Designing a Minibinder for DinB

The target is damage-inducible protein DinB from Gammaproteobacteria, or possibly one domain of it. Its binding site consists mostly of loops, with some helix and strand.

Target sequence: MMDAFITFARYNRKMNAQIYDVCAQLDQGQLEADRGAFFGSIYCTLNHIMIADLYWLQRVTKQPSPLVDSAGEPLRIQALDQILYEQLATLSHWRSIIDDRIVACVEALAQESADLSRTLDHRLMDGSVVQFTLNKALCHWFNHQTHHRGQVTTILSQLHIDFGVTDLLLMELD

Starting 80-residue minibinder: QRRPKRTPEEKARLAEMVDSIIEEAEAEGVEVDDIDIVMPIEQYLMMMARAGGGRSPSSAELEELREELLRSFIEYERSR

The target's site mixes nonpolar side chains (Phe38, Ile77, Leu80, Met125) with charged ones (Asp34, Arg76, Asp81, Arg123). Below, residues belong to the binder unless identified as the target's. All structures and binding outcomes here are computed, and none is measured.

1. Are the R3Y and P40D swaps worth making? Probably, yes: a gain in binding is predicted. In the N-terminal loop, Tyr3 gives up arginine's salt bridge to target Asp81, keeps its contacts with target Phe38 and Phe39, and reaches target Leu80. In helix 2, Asp40 forms a salt bridge with target Arg123, which proline only rested against, and touches target Met125. Either swap could be responsible, and both enter the running best.

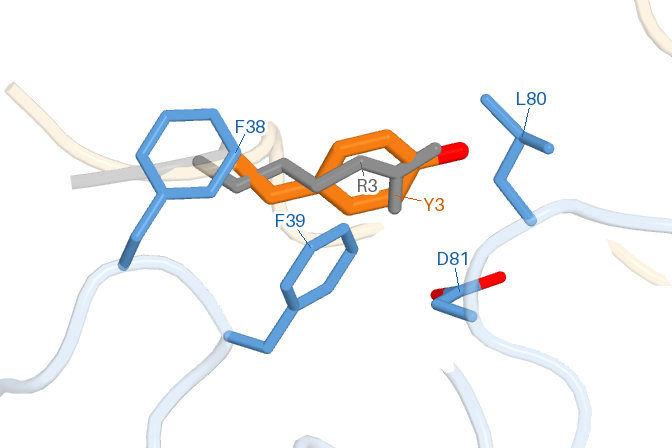
R3Y beside target Phe38, Phe39, Leu80 and Asp81, with the old side chain gray, the new one orange and target residues blue. Each close-up shows one of several predicted models, with close polar atoms joined by dashes; the text follows the consensus of the predictions, so the two can differ.

2. Is the variant with K5H and F73P a gain or a loss? A large loss is predicted. His5 drops lysine's salt bridge to target Asp34, while Pro73 loses the ring's contact with target Arg123. Proline lacks a backbone hydrogen-bond donor and may also distort helix 3. Neither swap is kept.

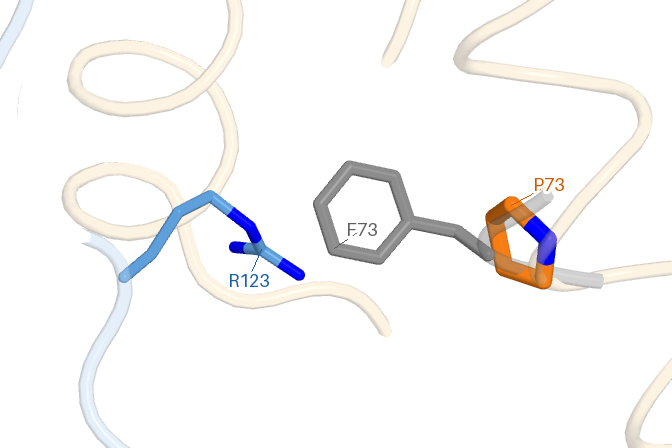
F73P beside target Arg123.

3. How do K5F, I35L and Y44R affect recognition of the target? It is predicted to suffer badly, and all three are dropped. Phe5 trades the salt bridge to target Asp34 for packing against target Phe39 and Asp81. In helix 2, Leu35 and Arg44 keep their predecessors' partners. The missing charge pair may matter, as may placing a charge beside nonpolar target Met125.

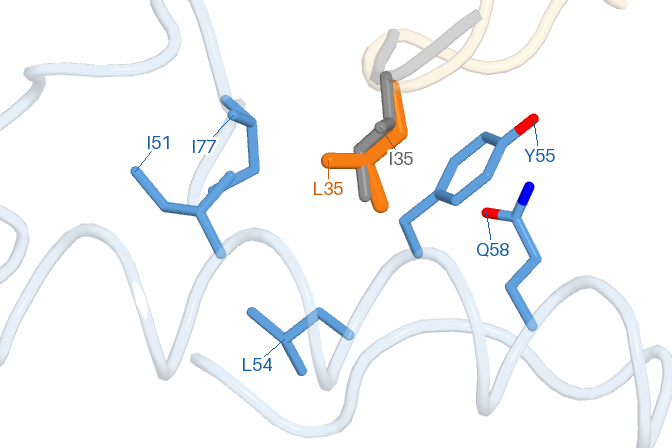
I35L among target Leu54, Tyr55 and Ile77.

4. Do E23K, V38L and Y44F improve on the running best? No, they are predicted to be a big step backward and are discarded. In helix 2, Val38 nestles against target Ile77 through Leu80, whereas the longer leucine loses target Ile77, suggesting a poorer fit. Lys23 in helix 1 loses a faint contact with target Arg76, perhaps through repulsion. Phe44 still meets target Met125.

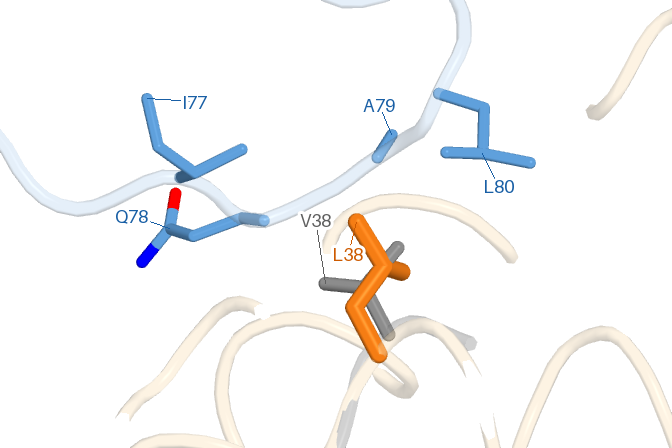
V38L against target Ile77, Gln78, Ala79 and Leu80.

5. Might the variant with D33Y and V38S bind more poorly? Yes, much poorer binding is expected, so the running best stands. Tyr33, in a loop, lies against target Gln58 and Pro64, where aspartate made little contact. Ser38 hydrogen-bonds to the target backbone but stops packing against target Ile77, Ala79 and Leu80. The new bonds may not repay the lost nonpolar contact.

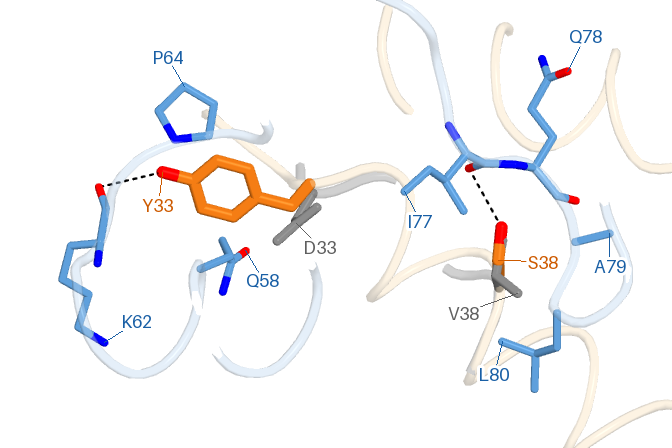
V38S and D33Y with target Gln58, Pro64 and Ile77 through Leu80.

6. Would R2Y and Y44L hurt the binder's grip? Yes, predicted binding weakens sharply, and neither is kept. Tyr2 lies against target Gly36 and Ala37 but lacks arginine's salt bridge to target Asp34 and its hydrogen bond to the target backbone. Leu44 still touches target Met125, so the contacts point toward position 2 without isolating it.

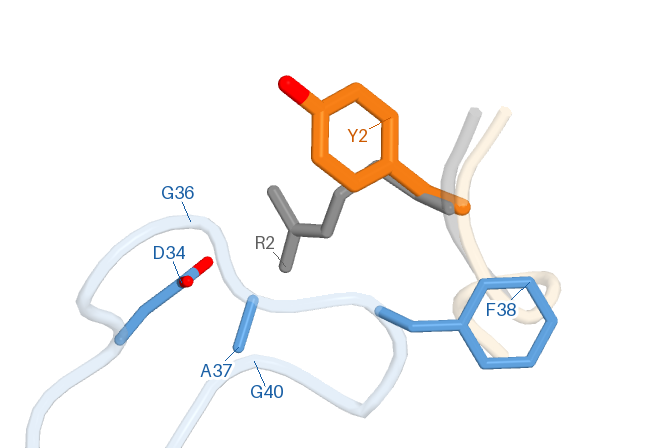
R2Y near target Asp34, Gly36 and Ala37.

7. Is it worth making Q1H, I35V and V38T? Probably not, as binding is predicted to fall steeply. His1 only grazes target Phe38, where glutamine packed, and the shorter Val35 no longer reaches target Leu54. Thr38 gains a hydrogen bond to the backbone of target Ile77 but loses target Leu80. Thinner packing is a plausible cause, and the variant is dropped.

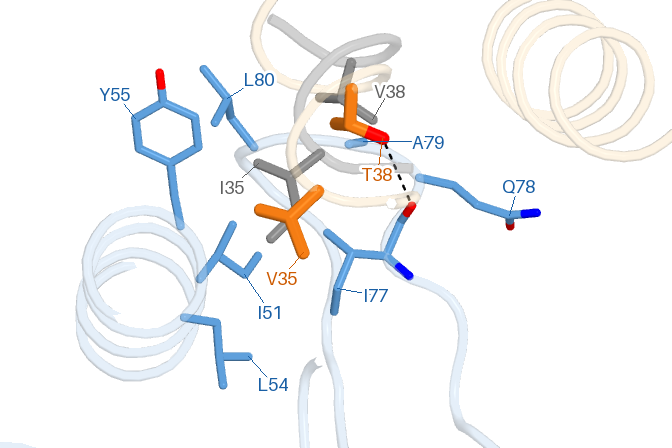
V38T and I35V with target Leu54, Tyr55, Ile77 and Leu80.

8. Do Y3L and V38T amount to a gain or a loss? The prediction is a heavy loss, so both are set aside. Leu3 keeps the backbone hydrogen bond to target Phe38, but neither new residue reaches target Leu80. Threonine is close to valine in shape, so any cost at position 38 probably comes from its polarity.

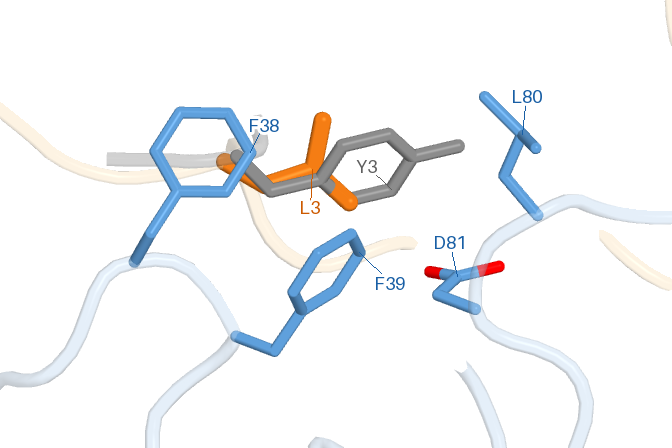
Y3L beside target Phe38, Phe39, Leu80 and Asp81.

9. What do D34M and D40Y do to recognition? It is expected to suffer greatly, and the running best stays. Met34 still packs against target Arg76 and Ile77 but loses aspartate's hydrogen bond to the latter's backbone. Tyr40 touches target Arg123 without a salt bridge. Removing two acids from helix 2 probably suits these arginine-bearing patches poorly.

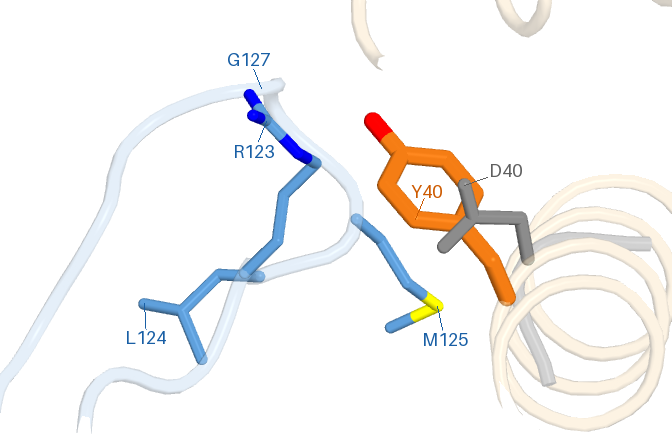
D40Y near target Arg123 and Met125.

10. Is the variant with K5R and D40N an improvement? No, it is predicted to be on par and is not adopted. Arg5 preserves the salt bridge to target Asp34 and adds a hydrogen bond to the backbone of target Phe38. Neutral Asn40 loses the bridge to target Arg123. The effects may cancel, or both may be small.

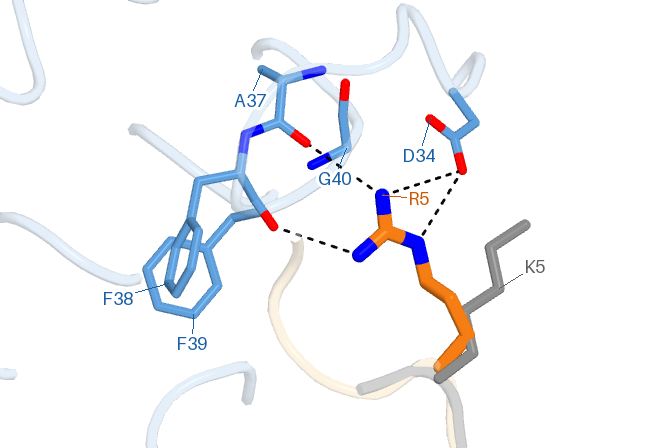
K5R near target Asp34 and Phe38.

11. Might K11D, D19E and D34N make binding poorer? Yes, far poorer binding is expected, and none is kept. In helix 1, Glu19 loses aspartate's salt bridge to target Arg76 and hydrogen bond to target Gln78, suggesting that length matters as well as charge. Asp11 loses a marginal contact with target Asp81. Asn34 still bonds to the backbone of target Ile77, while elsewhere Lys5 loses its bridge to target Asp34.

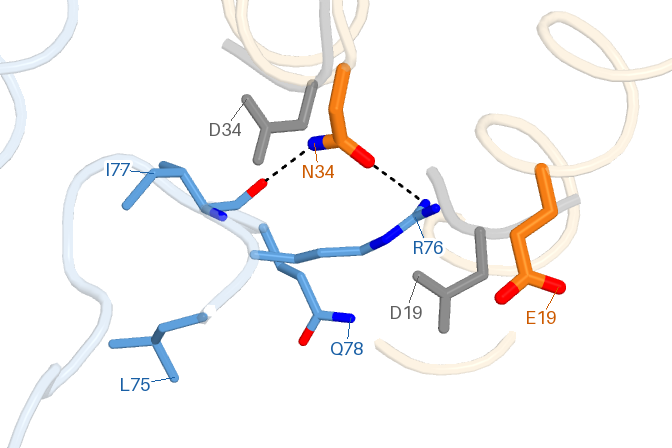
D34N and D19E with target Arg76, Ile77 and Gln78.

12. Would E23D, D33S and E42D loosen the binder's grip? No, they are predicted to improve it, and all three join the running best. Two glancing contacts become specific: Asp23 forms a salt bridge with target Arg76, and Ser33 hydrogen-bonds to target Gln58. Asp42 rests against target Leu80 as glutamate did. The new polar pairs may explain the gain, which comes even though Tyr3 loses touch with target Leu80.

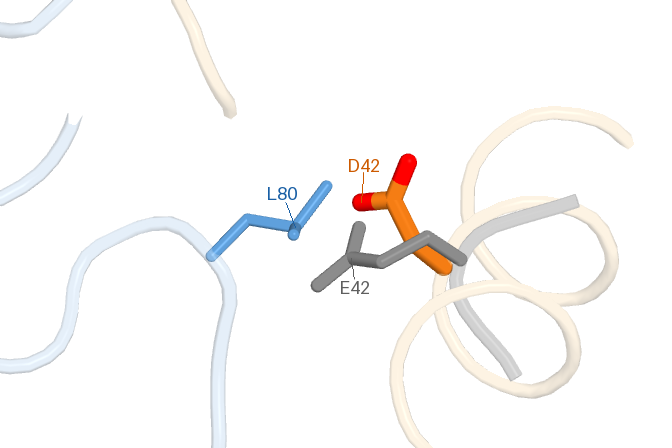
E42D beside target Leu80.

13. Are M39F and F73G worthwhile? Probably not: binding is predicted to fall, so both are dropped. In helix 2, Phe39 meets target Tyr55 in place of target Leu80. Gly73 has no side chain to lay against target Arg123, and its flexibility may loosen helix 3.

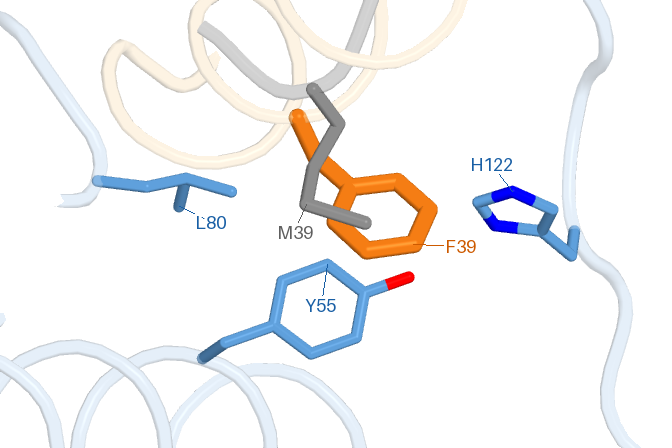
M39F with target Tyr55, Leu80 and His122.

14. Does binding gain or lose from V18I and L65Q? A loss is predicted, and the running best stands. Ile18 in helix 1 still packs against target Gln78, and Gln65 in helix 3 only brushes target Met125, as leucine did. These contacts do not explain the result, though Asp19 loses its hydrogen bond and Asp23 its salt bridge, hinting at a shift in helix 1.

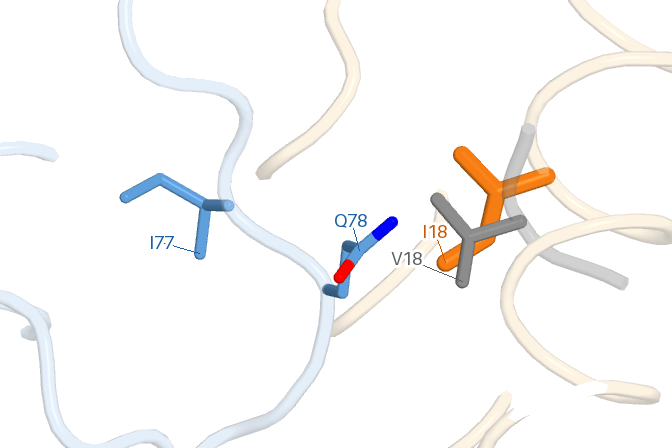
V18I beside target Ile77 and Gln78.

15. How does recognition respond to I35M and L69Y? It is predicted to suffer, and neither is kept. Met35 retains isoleucine's partners and adds target Gln58. Tyr69 in helix 3 settles against target Met125, which leucine hardly reached, while Asp40 loses that contact. The added packing leaves the decline without a clear explanation.

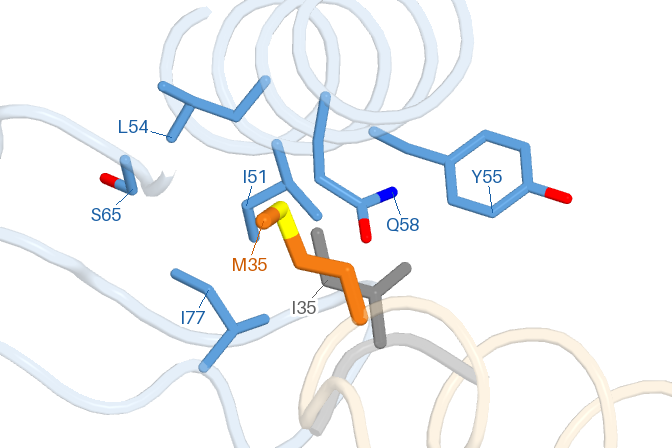
I35M among target Leu54, Tyr55, Gln58 and Ile77.

The best design overall is variant 12, which carries R3Y, E23D, D33S, P40D and E42D and is predicted to bind better than the start.

Final sequence: QRYPKRTPEEKARLAEMVDSIIDEAEAEGVEVSDIDIVMDIDQYLMMMARAGGGRSPSSAELEELREELLRSFIEYERSR

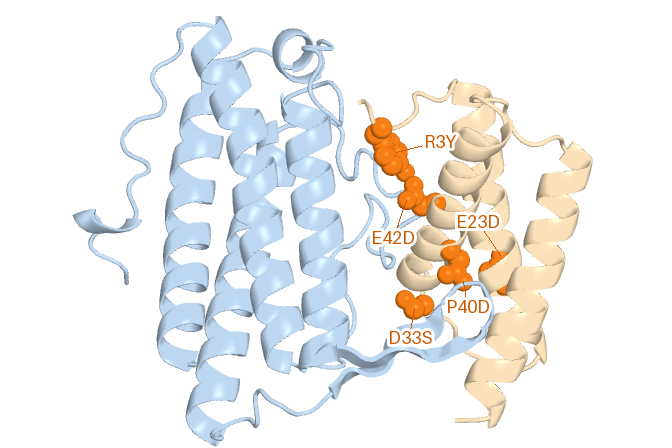
The final complex, with the target pale blue, the binder pale orange and side chains that differ from the start as orange spheres.

The predictions favor a compact nonpolar center, with Ile35 against target Leu54, Tyr55 and Ile77, and Val38 against target Ile77 through Leu80. Around it they favor complementary charges: basic residues at positions 2 and 5 for target Asp34, and short acids at 19 and 23 for target Arg76. Asp40 suits target Arg123, although asparagine is tolerated alongside K5R. Ser33 and the binder's Asp34 supply hydrogen bonds, while aromatic Tyr3, Tyr44 and Phe73 cover target Phe38, Met125 and Arg123, respectively.

Because the swaps come in groups, each preference is an inference. With that limit, the predictions argue against larger or polar residues at 38, replacing Ile35, removing the positive charge at 2 or 5, lengthening Asp19, and putting proline or glycine at 73.